# Fitting a minibinder to a Shewanella acetyltransferase-like protein

The binder covers a surface where a strand, several loops and two helices of its target, an acetyltransferase-like protein from Shewanella, come together. It is a helical design of 91 residues that meets this surface with its second and third helices. All structures and binding changes here come from computation, and none has been observed experimentally.

Target sequence: MLTESSCDLSPHPVLTLRVIQQNEKQTMTQETILHQADQQRFVLSIAGHDAVLEYQRQGDKVDFVRTFVPDPLRGQGVAGRLVRHGLEWAKSQQLAISASCWYVQKFL

Starting binder: SEEARRELRRLRRKVLRLRRKMRRVLRRARRGEMSVERLARYYARFSAIFSVYADEIMDLPISSEEKDRLMQRTARVYMRLRRLLRRLRAQ

Modelled complex:
Amino acid sequence: MLTESSCDLSPHPVLTLRVIQQNEKQTMTQETILHQADQQRFVLSIAGHDAVLEYQRQGDKVDFVRTFVPDPLRGQGVAGRLVRHGLEWAKSQQLAISASCWYVQKFL
Amino acid sequence: SEEARRELRRLRRKVLRLRRKMRRVLRRARRGEMSVERLARYYARFSAIFSVYADEIMDLPISSEEKDRLMQRTARVYMRLRRLLRRLRAQ
Repeated sequence: MLTESSCDLSPHPVLTLRVIQQNEKQTMTQETILHQADQQRFVLSIAGHDAVLEYQRQGDKVDFVRTFVPDPLRGQGVAGRLVRHGLEWAKSQQLAISASCWYVQKFL
Repeated sequence: SEEARRELRRLRRKVLRLRRKMRRVLRRARRGEMSVERLARYYARFSAIFSVYADEIMDLPISSEEKDRLMQRTARVYMRLRRLLRRLRAQ
């Protein structure tokens, strides 16, 4: 029986379950890509190491300028995950995409 | 490590060879010596190779600055080819 989902404690049991699941997901998945829009970058943290995709946005244009993966995270497909995420975001915002970063260019 | 240095030397040679080939194709296309369809076939091949090398270099245990130095000039030629092909297709 799922007490957190529950019809017992909340007038909206589905919402209660969703909040609990997201909290557990956040606690267990520090590997979620975070969009730090104020710093114009996407960050993926794994085991205390940060991989970063940096961009520069001007109006409806965005340029992806740098992809960085620290040594402990190499060989895990992290750069590709970051770039795909950033490009999906840029497309969802209907931005004109360019890539100064050589690595991002392979995805265009 | 020695494995990493050997891989770096191998990749450097591969990247240089790719850049030389792309520069030759770019020159010929700019001179009008190549059909748009032929340029597109070259570009597709170069794109596949560039993608492989980009992933290999990104995974090397070397500084971000060294990775940039390895790829910057080759990436520039690659993008010039891409832009030229797109321009010719738009005509």

Each variant is made from the best design so far, called the parent, and is compared with it. Every swap is in the binder.

## The helices facing the target's Trp102 and Lys106

Arg38, in the binder's helix 2, has no lasting contact with the target. Would swapping arginine 38 to glutamate hurt binding?

Prediction: Yes, badly. The variant cannot be placed on the target with confidence, and the parent stays. The contacts do not explain why this charge reversal matters so much.

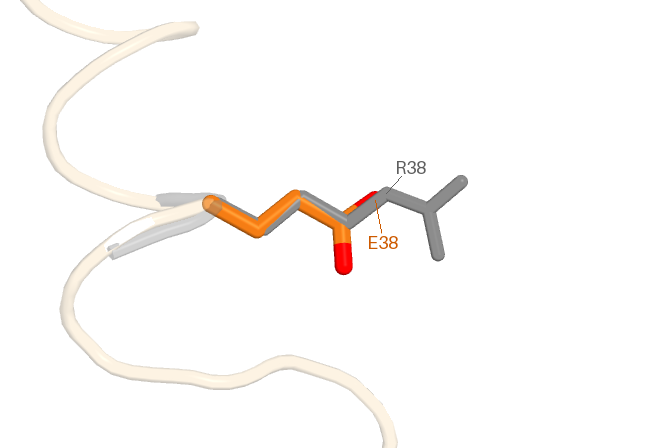
Arginine 38 to glutamate, with the old side chain gray and the new one orange; target residues, blue in these close-ups, are too distant to appear here. The close-ups each come from a single predicted structure, whose polar contacts are dashed; a bond that most other predictions lack is treated as absent in the text.

The binder's Ser51 hydrogen-bonds to the target's Lys106, while its Pro61 and Lys67 graze the target's Arg74 and Trp102, respectively. Do serine 51 to methionine, proline 61 to arginine and lysine 67 to isoleucine together improve, impair or maintain binding?

Prediction: They likely impair it, and are dropped. No reliable binding arrangement emerges. Methionine lacks serine's hydroxyl, and the new arginine may repel the target's Arg74, but the effects cannot be separated.

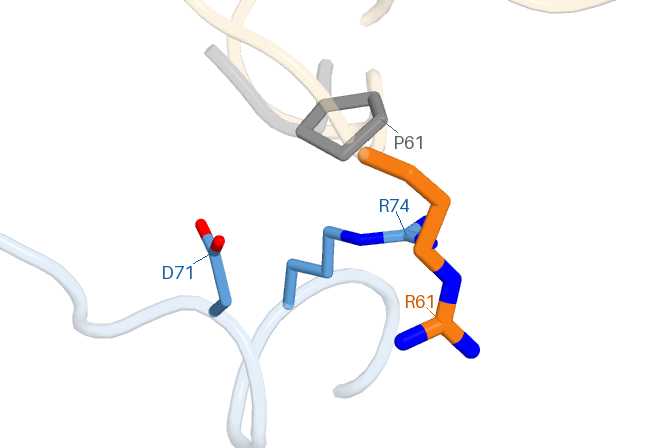
Proline 61 to arginine, with the target's Asp71 and Arg74.

Ala75, in the binder's helix 3, rests against the target's Trp102. Is alanine 75 to serine an improvement?

Prediction: No, a large regression, so alanine stays. The binder's position becomes uncertain. A hydroxyl pressed against the tryptophan may shed its water without finding a partner, and serine also favors helices less than alanine does.

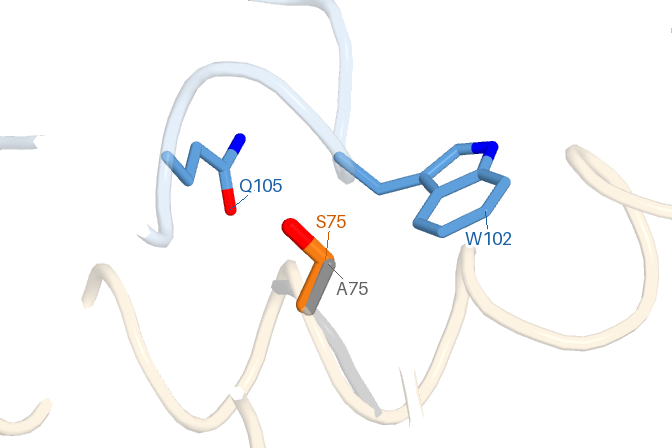
Alanine 75 to serine, with the target's Trp102 and Gln105.

The binder's Phe50 lies against the target's Lys106, its Pro61 brushes Arg74, and its Met71 leans on Trp102. Would phenylalanine 50 to glutamine, proline 61 to isoleucine and methionine 71 to leucine hurt binding?

Prediction: Yes, severely, and none is kept. The complex is too uncertain to read contacts from. Losing the ring beside the lysine could be costly, as could branching the side chain next to the tryptophan, though neither is tested alone.

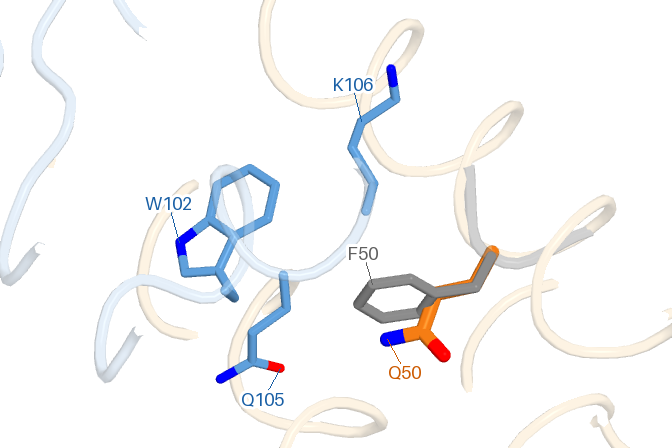
Phenylalanine 50 to glutamine, with the target's Trp102, Gln105 and Lys106.

The binder's Leu16, in helix 1, and Tyr43, in helix 2, make no persistent target contact, while its Phe50 meets the target's Lys106. How does binding respond to leucine 16 to arginine, tyrosine 43 to phenylalanine and phenylalanine 50 to tyrosine?

Prediction: It likely improves greatly, and this variant becomes the parent. Tyr50 keeps the contact with the target's Lys106 and adds hydrogen bonds to Gln105 and the backbone of Trp102. The binder's Arg16 and Phe43 remain out of contact. Although only position 50 gains partners, the credit belongs to the three swaps as a set.

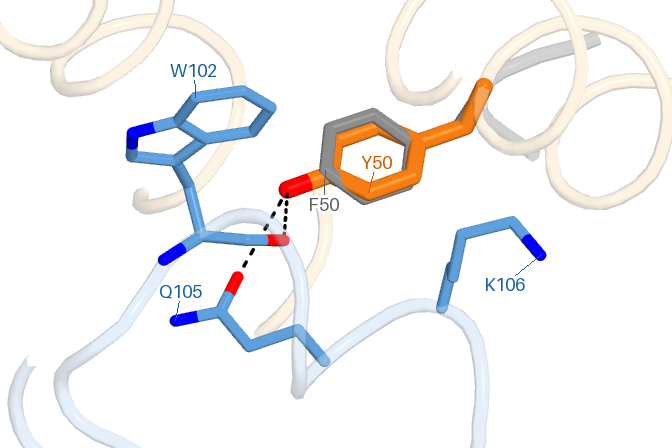
Phenylalanine 50 to tyrosine, with the target's Trp102, Gln105 and Lys106.

## The end of helix 2 and the surroundings of the interface

Met58, in the binder's helix 2, nestles among the target's Thr67, Ala79, Trp102 and Tyr103. Does methionine 58 to glutamate make a better binder?

Prediction: No, a far worse one, and methionine stays. The variant finds no dependable fit. This pocket is largely nonpolar, so burying a carboxylate there probably costs much more than it returns.

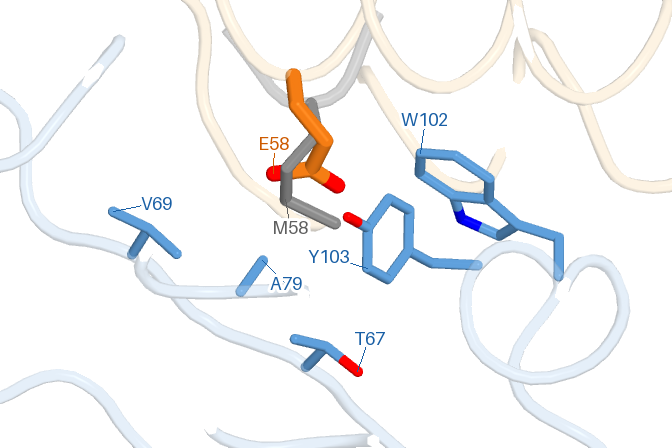
Methionine 58 to glutamate, with the target's Thr67, Val69, Ala79, Trp102 and Tyr103.

The binder's Ser51 touches and hydrogen-bonds to the target's Lys106. Its Asp55 forms a salt bridge with that lysine and a hydrogen bond with Tyr103, and its Leu60 skims Arg74. Would serine 51 to isoleucine, aspartate 55 to glutamine and leucine 60 to phenylalanine hurt binding?

Prediction: Yes, heavily, and the parent is kept. No convincing complex forms. Removing both the hydroxyl and the negative charge that hold the lysine is a plausible cause, though the phenylalanine may contribute.

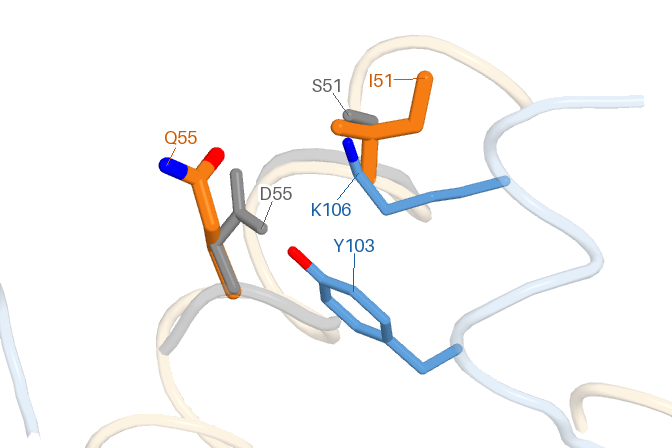
Serine 51 to isoleucine and aspartate 55 to glutamine, with the target's Tyr103 and Lys106.

Arg30, in the binder's helix 1, makes no regular contact with the target. Does arginine 30 to glutamate improve, impair or maintain binding?

Prediction: It likely maintains it, and the parent is unchanged. Glu30 also stays clear of the target. The same swap is damaging at the binder's position 38, which suggests that a charge's location matters more than the total charge.

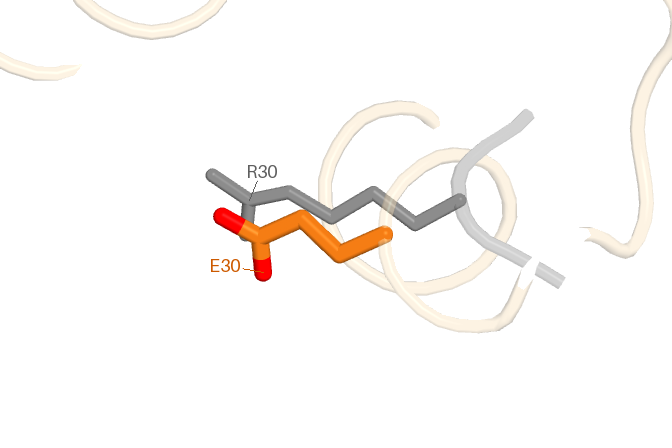
Arginine 30 to glutamate, with no target residue near enough to draw.

Asp59, at the end of the binder's helix 2, makes hydrogen bonds involving the backbone at the target's Arg74 and Gly75. Is aspartate 59 to glutamine an improvement?

Prediction: No, a steep regression, so aspartate stays. The placement on the target becomes unreliable. A short carboxylate is well suited to accepting hydrogen bonds from a loop's backbone, and the longer, neutral glutamine probably cannot reproduce that fit.

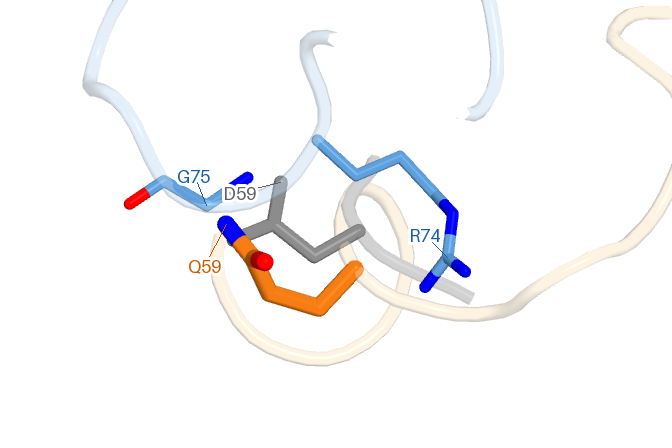
Aspartate 59 to glutamine, with the target's Arg74 and Gly75.

Leu60, in the binder loop after helix 2, only brushes the target's Arg74. Would leucine 60 to methionine hurt binding?

Prediction: No, likely no real effect, and leucine is retained. Methionine makes the same faint contact, as might be expected of a similarly sized nonpolar residue at the rim.

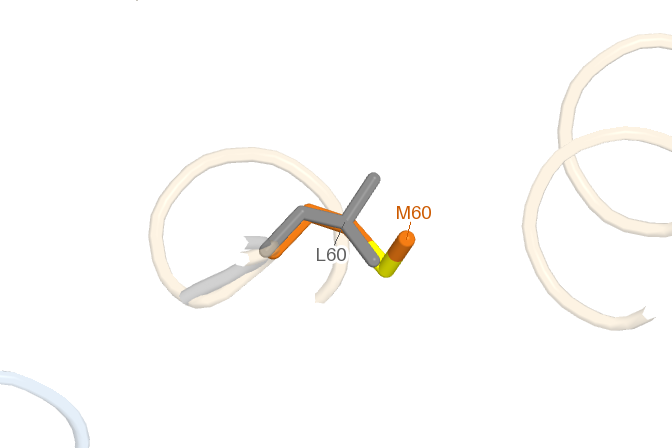
Leucine 60 to methionine, with no target residue near enough to draw.

## Helix 3 beside the target's Trp102 and Gln105

Gln72, in the binder's helix 3, has no steady partner on the target. What does glutamine 72 to asparagine do to binding?

Prediction: It likely improves it, giving a new parent. Asn72 lightly touches the target's Trp102, and the binder's Tyr78 now lies against Gln105. Meanwhile, the binder's Tyr50 loses its hydrogen bond to the target's Gln105, and its Ala54 loses contact with Tyr103. The gain may reflect a small resettling of the helices, since the asparagine itself touches so little.

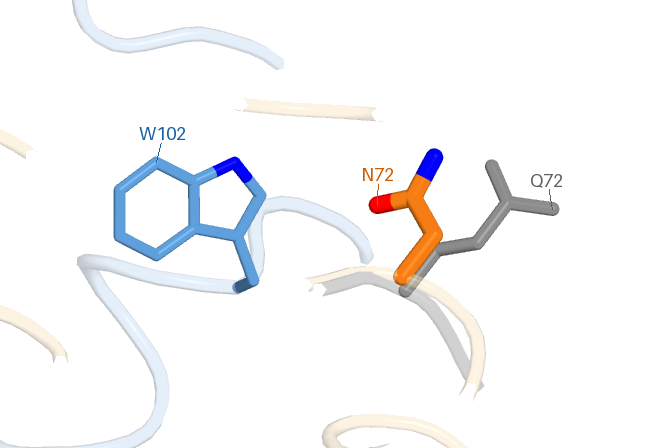
Glutamine 72 to asparagine, with the target's Trp102.

Further along helix 3, the binder's Met79 presses against the target's Gln105. Does methionine 79 to alanine represent an improvement?

Prediction: Yes, an improvement, and it is carried forward. The alanine hardly reaches the target's Gln105, but the binder's Lys67 now lies against Trp102. A small residue that favors helices may let helix 3 sit more comfortably, outweighing the contact given up.

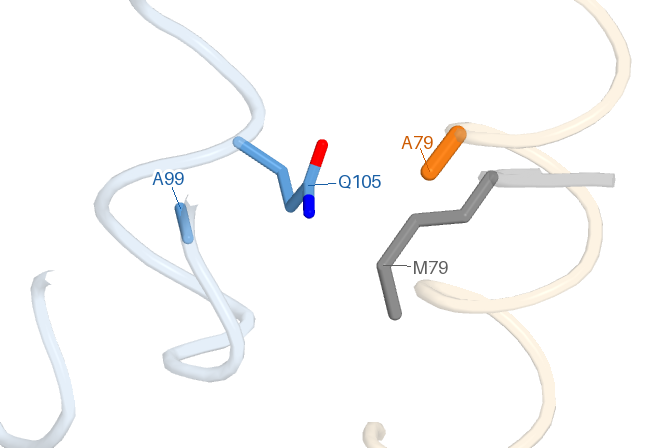
Methionine 79 to alanine, with the target's Ala99 and Gln105.

## Helix 2 and its adjoining loop

Ile57, in the binder's helix 2, sits against the target's Trp102. Would isoleucine 57 to tyrosine hurt binding?

Prediction: Yes, it is expected to hurt, and isoleucine stays. Tyrosine still meets the target's Trp102, but the binder's Lys67 no longer does. A backbone hydrogen bond with the target's Arg74 moves from the binder's Asp59 to Leu60, and the binder's Met58 picks up the target's Val69. The larger ring seems to nudge its neighbors into a less favorable arrangement.

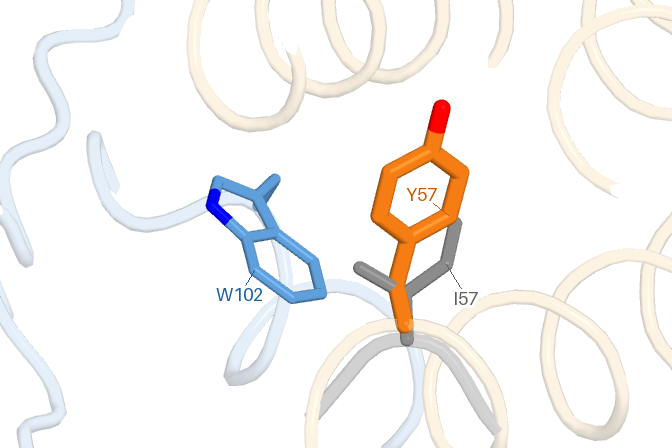
Isoleucine 57 to tyrosine, with the target's Trp102.

The binder's Tyr50 hydrogen-bonds to the backbone of the target's Trp102 and lies against Gln105 and Lys106. Does tyrosine 50 to phenylalanine improve, impair or maintain binding?

Prediction: It likely maintains it, and the parent keeps tyrosine. The hydrogen bond disappears but both ring contacts remain, and the binder's Arg82 gains a hydrogen bond to the backbone of the target's Gln105. The hydroxyl appears dispensable in this parent, which cautions against attributing the earlier three-swap gain to it.

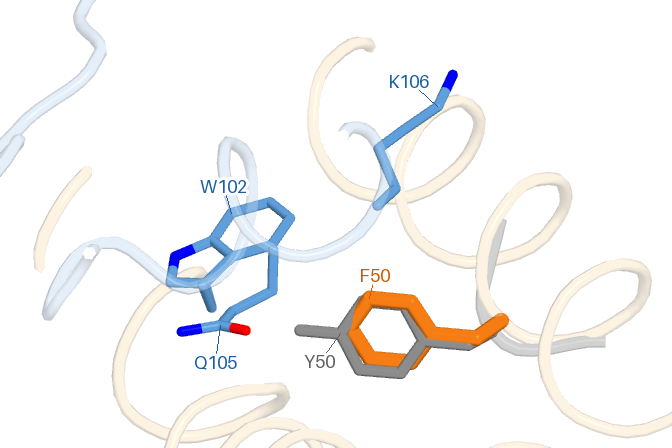
Tyrosine 50 to phenylalanine, with the target's Trp102, Gln105 and Lys106.

The binder's Tyr50 meets the target's Trp102, Gln105 and Lys106, its Ser51 hydrogen-bonds to Lys106, and its Asp68 hydrogen-bonds to Trp102. Do tyrosine 50 to asparagine, serine 51 to aspartate and aspartate 68 to isoleucine together make a better binder?

Prediction: No, a major regression, and all are discarded. No trustworthy structure of the complex results. The new aspartate could in principle pair with the lysine, but losing both the aromatic ring and a hydrogen-bond partner for the tryptophan may outweigh that. The individual costs are unknown.

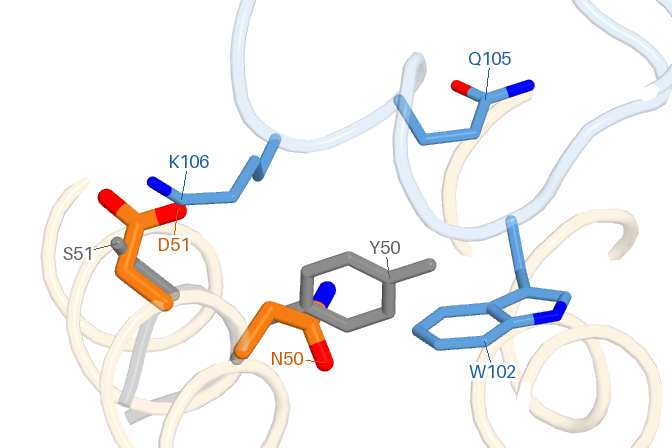
Tyrosine 50 to asparagine and serine 51 to aspartate, with the target's Trp102, Gln105 and Lys106.

The binder's Leu60 still grazes the target's Arg74. Now that helix 3 carries Asn72 and Ala79, would leucine 60 to methionine hurt binding?

Prediction: No, again little difference, and the parent stands. Met60 only skims the target's Arg74, and a new contact between the binder's Met58 and the target's Val69 brings no clear benefit.

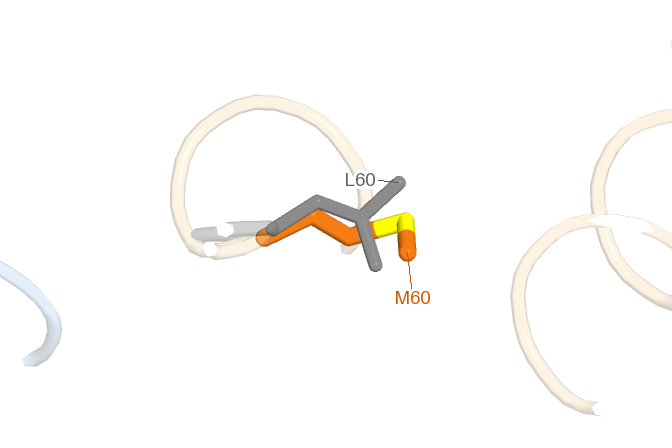
Leucine 60 to methionine, with no target residue close enough to appear.

## The surface as a whole

The best design carries leucine 16 to arginine, tyrosine 43 to phenylalanine, phenylalanine 50 to tyrosine, glutamine 72 to asparagine and methionine 79 to alanine. It is predicted to bind far better than the starting binder, with a confidently modelled interface.

Final binder: SEEARRELRRLRRKVRRLRRKMRRVLRRARRGEMSVERLARYFARFSAIYSVYADEIMDLPISSEEKDRLMNRTARVYARLRRLLRRLRAQ

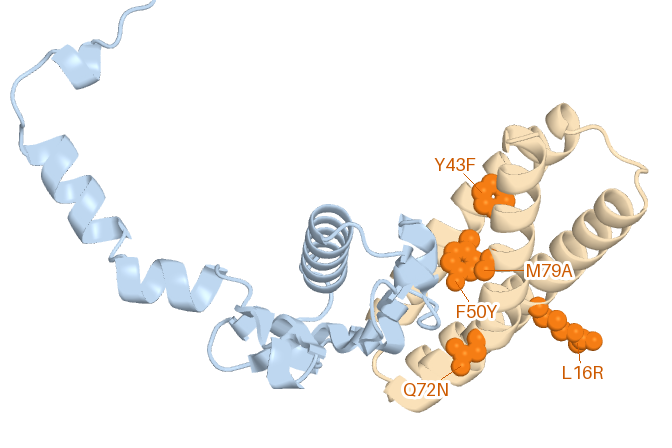
The final complex, with the target pale blue, the binder pale orange and the side chains that differ from the start as orange spheres.

The predictions favor a close, mostly nonpolar surround for the target's Trp102, built from the binder's Ala54, Ile57, Met58, Met71 and Ala75, with Lys67 alongside and Asp68 supplying a hydrogen bond. Single swaps support methionine in the pocket at position 58, isoleucine over a bulkier ring at 57, and alanine over serine at 75.

Around this core, they favor the binder's short, acidic Asp59 at the target's Arg74 and Gly75 loop. For the target's Lys106, they favor an aromatic ring at binder position 50, either tyrosine or phenylalanine, together with Ser51 and Asp55, although the evidence for needing these comes from combined swaps. In helix 3, the shorter Asn72 and Ala79 are preferred, while Tyr78, Arg82 and Arg86 cover the target's Gln105 and Leu108.

The binder tolerates methionine at position 60 and glutamate at 30. The changes to avoid, by these predictions, are adding charge, polarity or bulk to the nonpolar contacts around the target's Trp102, stripping the partners from its Lys106, exchanging the binder's Asp59 for glutamine, and reversing the charge of the binder's Arg38, even though that residue has no steady contact with the target.